# Substitutions in a minibinder for a MarR family regulator

Target, a MarR family transcriptional regulator from Micrococcales: MGDSENDRAFILKAWRAYIESSGRLVAELEHRMKTASGLDMGDFNMLLLLSEAPDERMRMGELARELAFAPGRLTYRATNLAKRGWIERKASGSDKRGIWAILTTDGRRVLRKARPLHARLVDELMIDHLDRSQAEVMLEVFTSLNNRMRGLSDEPAQKSRISG

Starting binder, 80 residues: SEEEEEREAMYEALLEELLMAAEDLFKDPEFRDFLERLKARLRSSTLEELEAMVAILFEAEHEGDIDPEEFERKVEEIMQ

The binder's first helix lies along the target's Gly72, Thr75, Tyr76 and Thr79 and reaches strand residues Arg89, Ala91 and Ile99. Its third helix and the following loop meet the target's Met60, Pro71, Arg59, Arg65 and Arg97.

Every structure and binding effect described here is computed, not measured. Each trial alters the parent, the best design so far. Substituted residues belong to the binder, and the partners they touch to the target.

## Trial 1: methionine in place of Val54

Val54, in the third helix, rests on Pro71. What does a longer side chain do?

The substitution is predicted to be neutral, and the parent stays. Methionine touches the same proline, so its extra length apparently adds little.

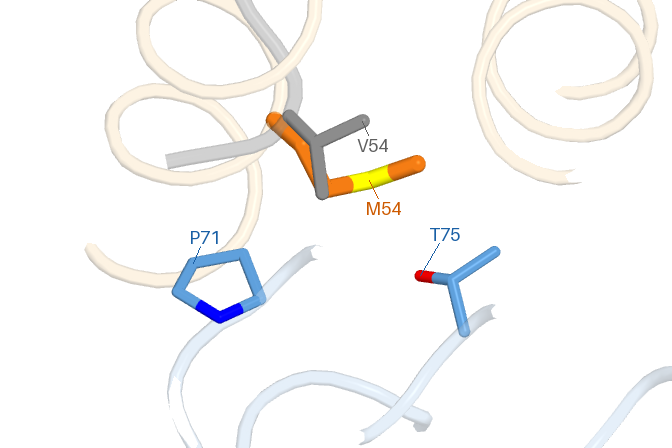
Methionine replacing Val54 near Pro71 and Thr75, with the old side chain gray, the new orange and target residues blue. In every panel, a dashed line is a polar contact in that particular model; the description keeps to bonds found in a majority of the models.

## Trial 2: glutamine in place of Glu17

Glu17, in the first helix, lies against Met60, Thr75 and Ile99 and forms a salt bridge with Arg89. Does its charge matter?

Predicted binding hardly changes, so the parent is kept. Glutamine preserves the packing and hydrogen-bonds to Arg89, suggesting that the charge is dispensable.

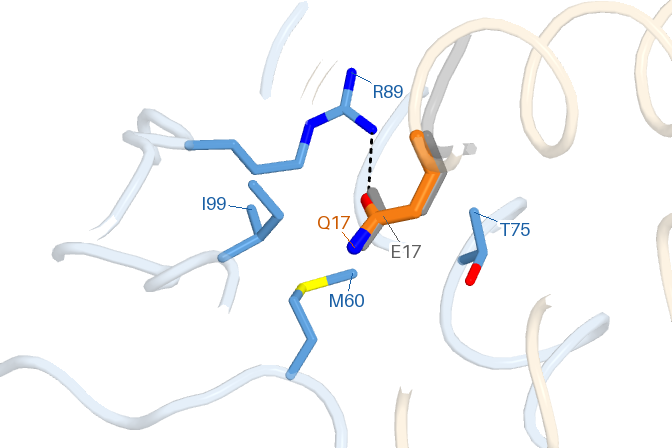
Glutamine replacing Glu17, with the target's Met60, Thr75, Arg89 and Ile99.

## Trial 3: phenylalanine in place of Leu14, glutamine in place of Ile66

Leu14, in the first helix, touches Gly72 and Thr75, while loop residue Ile66 leans on Arg97. How do the replacements fare?

The predicted effect is negative, and both are dropped. Each keeps its partners, and glutamine adds a hydrogen bond to Arg97's backbone, but the binder's Met10, Glu17 and Gly64 lose contacts. Either substitution could be disturbing the fit.

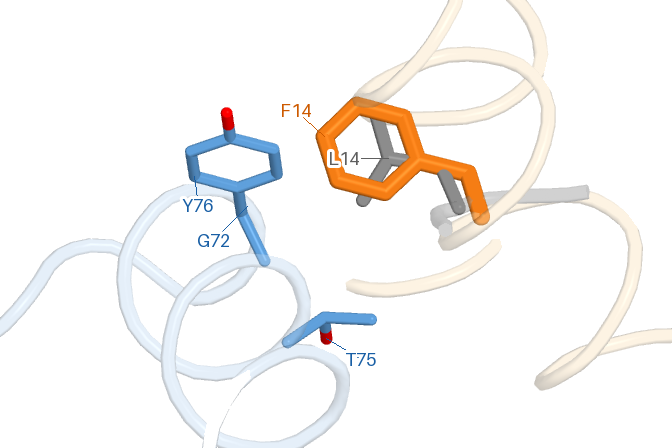
Phenylalanine replacing Leu14, with the target's Gly72, Thr75 and Tyr76.

## Trial 4: glycine in place of Ile66

What happens without the side chain that leans on Arg97?

The variant is expected to be a much weaker binder and is discarded. Glycine bonds to Arg97 backbone to backbone, but the packing disappears, as do hydrogen bonds from the binder's Gly64 and Asp65. Isoleucine probably steadies a loop that glycine leaves flexible.

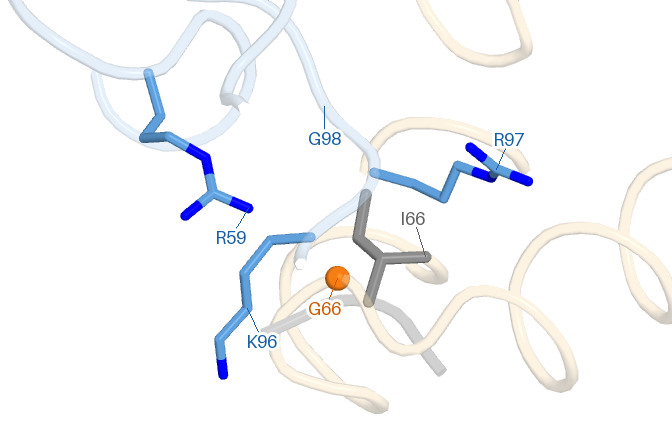
Glycine replacing Ile66, with the target's Arg59, Lys96, Arg97 and Gly98.

## Trial 5: arginine in place of Met20, valine in place of Asp24

In the first helix, Met20 touches Ile99 and Asp24 touches Ala91. What follows from changing both?

The pair is predicted to be deleterious and is set aside. Valine reaches Ala91 and Ile99, while arginine gives up Ile99 and sits near Arg89. Repulsion between the positive charges is plausible, though neither substitution is tested alone.

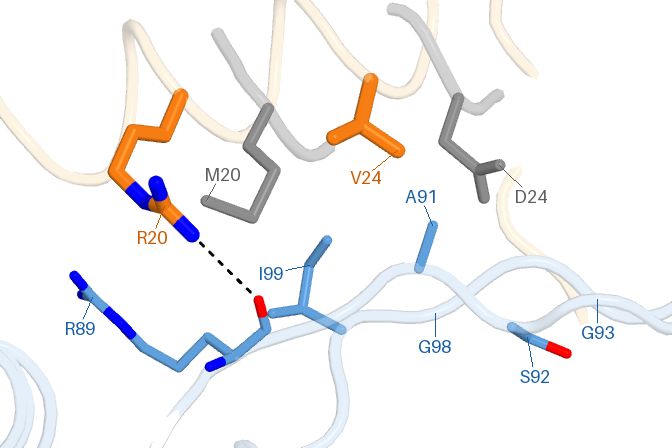
Arginine replacing Met20 and valine replacing Asp24, near the target's Arg89, Ala91 and Ile99.

## Trial 6: tryptophan in place of Met10, glutamine in place of Glu61

Met10, in the first helix, contacts Gly72 and Tyr76. Glu61, in the third, lies against Arg59 and hydrogen-bonds to it and to the backbone of the target's Gly61. What is the joint effect?

By the model, this variant is far less likely to bind, and the parent stands. No reliable complex emerges. Crowding by tryptophan or the loss of charge beside Arg59 could be responsible.

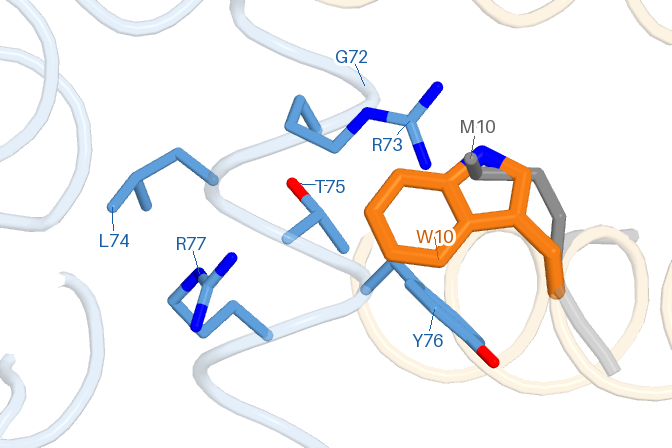
Tryptophan replacing Met10, overlaid on the parent's pose near the target's Gly72 and Tyr76.

## Trial 7: tryptophan in place of Glu61

How does an aromatic ring serve where glutamate meets the target's Arg59 and Gly61?

The predicted effect is strongly negative, so glutamate stays. The binder's placement becomes uncertain. Tryptophan cannot accept a backbone hydrogen bond as a carboxylate does, and it may be too bulky.

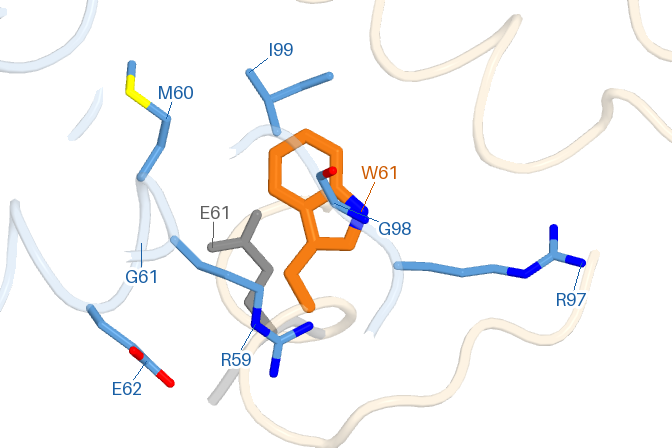
Tryptophan replacing Glu61, overlaid on the parent's pose near the target's Arg59, Gly61 and Ile99.

## Trial 8: tyrosine in place of Val54, lysine in place of Phe58

Val54 touches Pro71, and Phe58, a turn further along, nestles among the target's Met60, Gly61, Ala64, Pro71 and Leu74. What comes of moving the ring and adding a charge?

A far weaker binder is expected, and the pair is rejected. The model finds no dependable arrangement. Lysine in a nonpolar pocket is a likely cost, although tyrosine may also crowd Pro71.

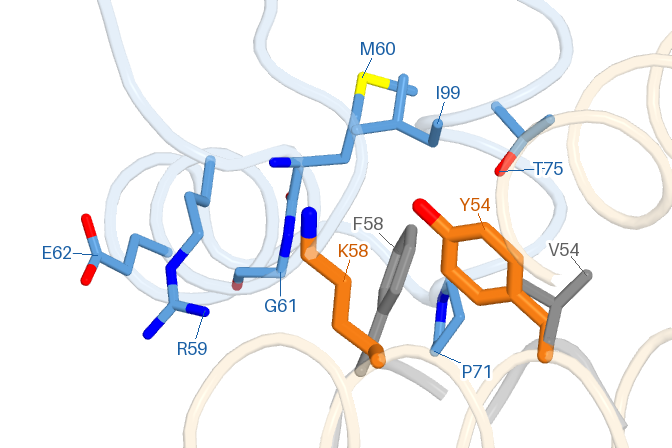
Tyrosine replacing Val54 and lysine replacing Phe58, overlaid on the parent's pose near the target's Met60 and Pro71.

## Trial 9: proline in place of Glu6, tryptophan in place of Glu17

Glu6, early in the first helix, grazes Tyr76. Glu17 pairs with Arg89 and touches Met60, Thr75 and Ile99. What does replacing both acids do?

Together they are predicted to be neutral, leaving the parent unchanged. Proline makes no lasting contact, while tryptophan retains the packing without the salt bridge. Position 17 seems to have room for a ring.

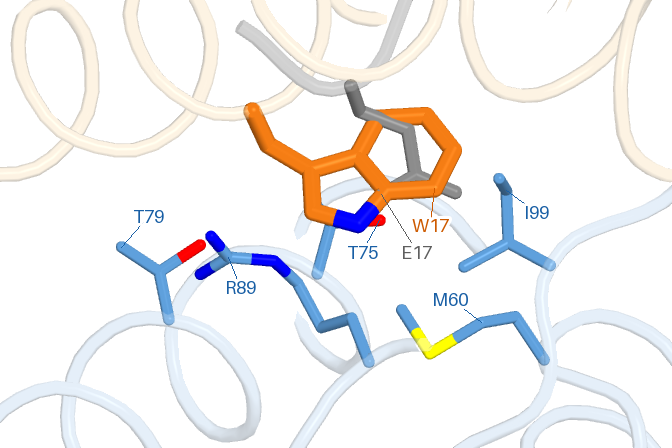
Tryptophan replacing Glu17, with the target's Met60, Thr75, Arg89 and Ile99.

## Trial 10: valine in place of Leu25

Leu25, ending the first helix, rests on Arg97 and hydrogen-bonds to it through its own backbone. How does a shorter side chain fare?

Valine is predicted to be beneficial, and this design becomes the parent. The packing goes, but the hydrogen bond survives. The binder's Asp28 gains a salt bridge with Arg97, and its Asp24 and Glu61 bond to the backbones of Gly98 and Ile99, respectively. The smaller residue may let the target's loop settle closer.

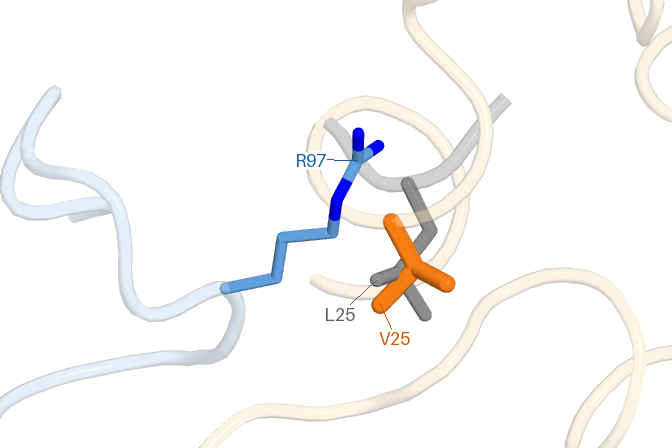
Valine replacing Leu25 beside the target's Arg97.

## Trial 11: lysine in place of Ala9, glutamate in place of Asp24

Ala9, in the first helix, touches Tyr76, and Asp24 now meets both Ala91 and Gly98's backbone. What does lengthening both do?

The predicted effect is sharply negative, and neither is kept. With no trustworthy complex, the cause is unclear, though either side chain may be too long for its space.

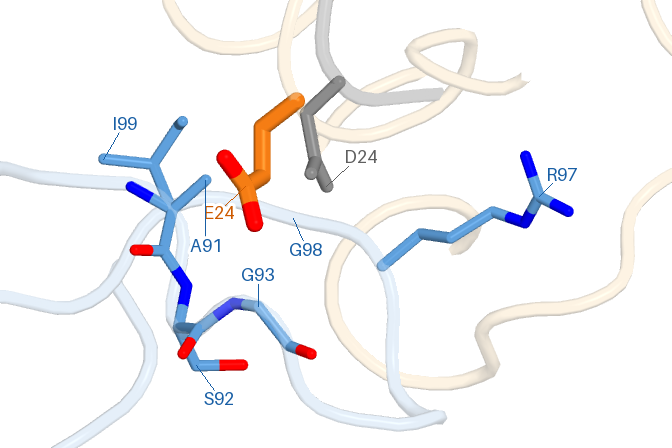
Glutamate replacing Asp24, overlaid on the parent's pose near the target's Ala91 and Gly98.

## Trial 12: histidine in place of Met10, aspartate in place of Ala13

Met10 contacts Gly72 and Tyr76, while nearby Ala13 faces Thr75 and Thr79. How do polar residues suit this stretch?

The model makes binding much less likely, so the parent remains. It cannot place the binder with confidence. Burying polar groups between the helices is probably costly, but the two substitutions cannot be judged separately.

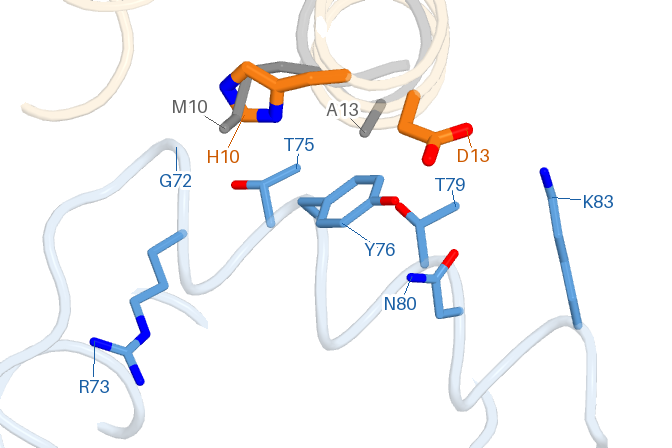
Histidine replacing Met10 and aspartate replacing Ala13, overlaid on the parent's pose near the target's Thr75, Tyr76 and Thr79.

## Trial 13: aspartate in place of His62

His62, in the third helix, touches and hydrogen-bonds to Arg65. What does a negative charge bring?

The predicted effect is negligible, and histidine is retained. Aspartate forms a salt bridge with Arg65 but also touches the target's Glu62, whose like charge may cancel the gain.

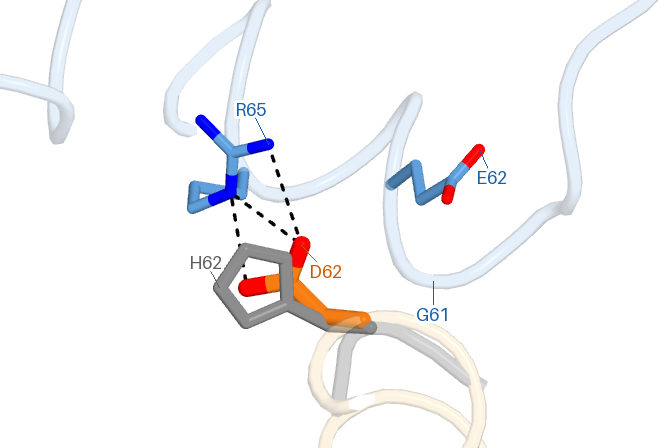
Aspartate replacing His62, with the target's Gly61, Glu62 and Arg65.

## Trial 14: arginine in place of Glu61

Glu61 now contacts Arg59 and Gly98 and bonds to the backbones of the target's Gly61 and Ile99. What if its charge is reversed?

Arginine is predicted to be highly deleterious and is not adopted. No convincing complex forms. Like tryptophan, it cannot accept those hydrogen bonds, and it would probably repel Arg59.

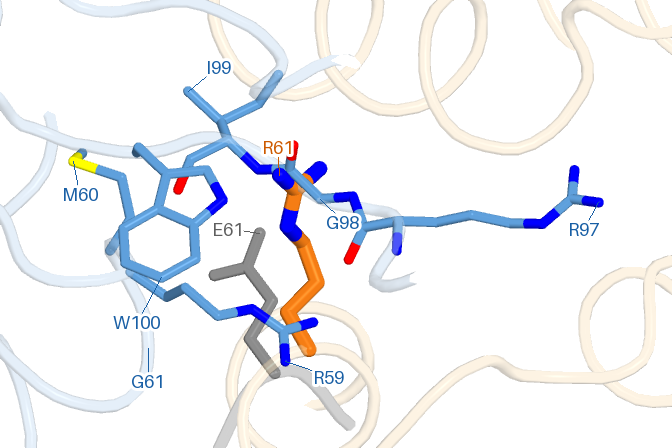
Arginine replacing Glu61, overlaid on the parent's pose near the target's Arg59, Gly61 and Ile99.

## Trial 15: phenylalanine in place of Glu17, isoleucine in place of Val54

In this parent, Glu17 touches Met60 and Thr75 and pairs with Arg89, while Val54 rests on Pro71. What do larger nonpolar residues do?

The variant is expected to be a stronger binder and becomes the parent. Phenylalanine gives up the salt bridge but adds Ile99, isoleucine extends to Thr75, and the binder's Glu61 gains a salt bridge with Arg59. Snugger packing may explain the improvement, though neither substitution can take sole credit. Tryptophan at 17 and methionine at 54 appeared in neutral trials, so shape seems to matter more than size.

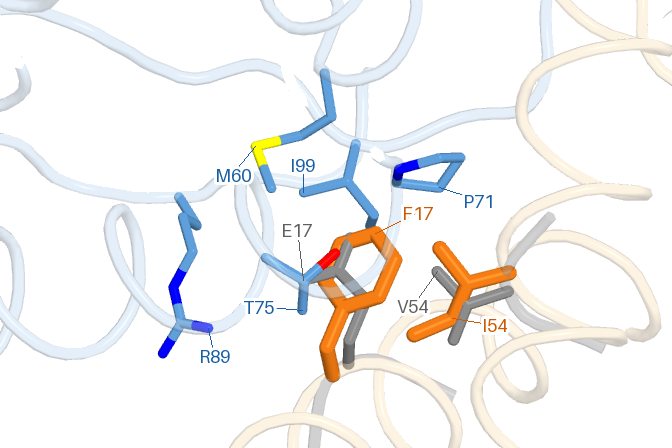
Phenylalanine replacing Glu17 and isoleucine replacing Val54, with the target's Met60, Pro71, Thr75, Arg89 and Ile99.

## Trial 16: glutamate in place of Asp28, phenylalanine in place of Leu57

Loop residue Asp28 pairs with Arg97, and Leu57, in the third helix, makes no consistent target contact. How does enlarging both turn out?

The pair is predicted to be neutral, and the parent holds. Glutamate keeps the salt bridge and phenylalanine reaches Gly98 and Ile99, but the binder's Glu61 loses its salt bridge with Arg59, perhaps offsetting the gain.

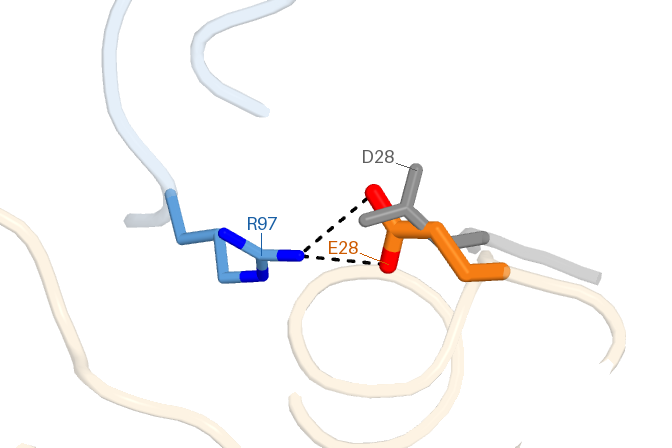
Glutamate replacing Asp28 beside the target's Arg97.

## The resulting design and the target's preferences

The best design comes from trial 15 and carries Phe17, Val25 and Ile54. It is predicted to bind far better than the start, with a confidently modelled interface.

Final binder: SEEEEEREAMYEALLEFLLMAAEDVFKDPEFRDFLERLKARLRSSTLEELEAMIAILFEAEHEGDIDPEEFERKVEEIMQ

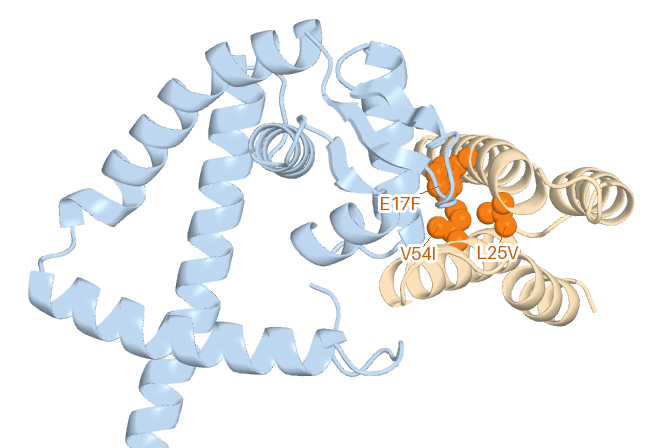
The final complex, with the target pale blue, the binder pale orange and side chains that differ from the start as orange spheres.

The predictions favor a nonpolar center, with the binder's Phe17, Ile54 and Phe58 covering the target's Met60, Pro71, Thr75 and Ile99. Along the first helix they favor keeping small residues at 9 and 13 and flexible nonpolar ones at 10, 14 and 20, although the evidence there comes from paired substitutions.

Around that center, they favor the binder's Glu61 beside Arg59 and the target backbone, and its Asp24 beside Gly98. Near the target's Arg97, they favor compact valine at 25, an acid at 28 and isoleucine at 66. Position 62 tolerates histidine or aspartate.

The clearest things to avoid are tryptophan or arginine at 61 and glycine at 66. The paired trials also argue against positive charge near the target's Arg89, and against charged residues in Phe58's pocket or between the packed helices.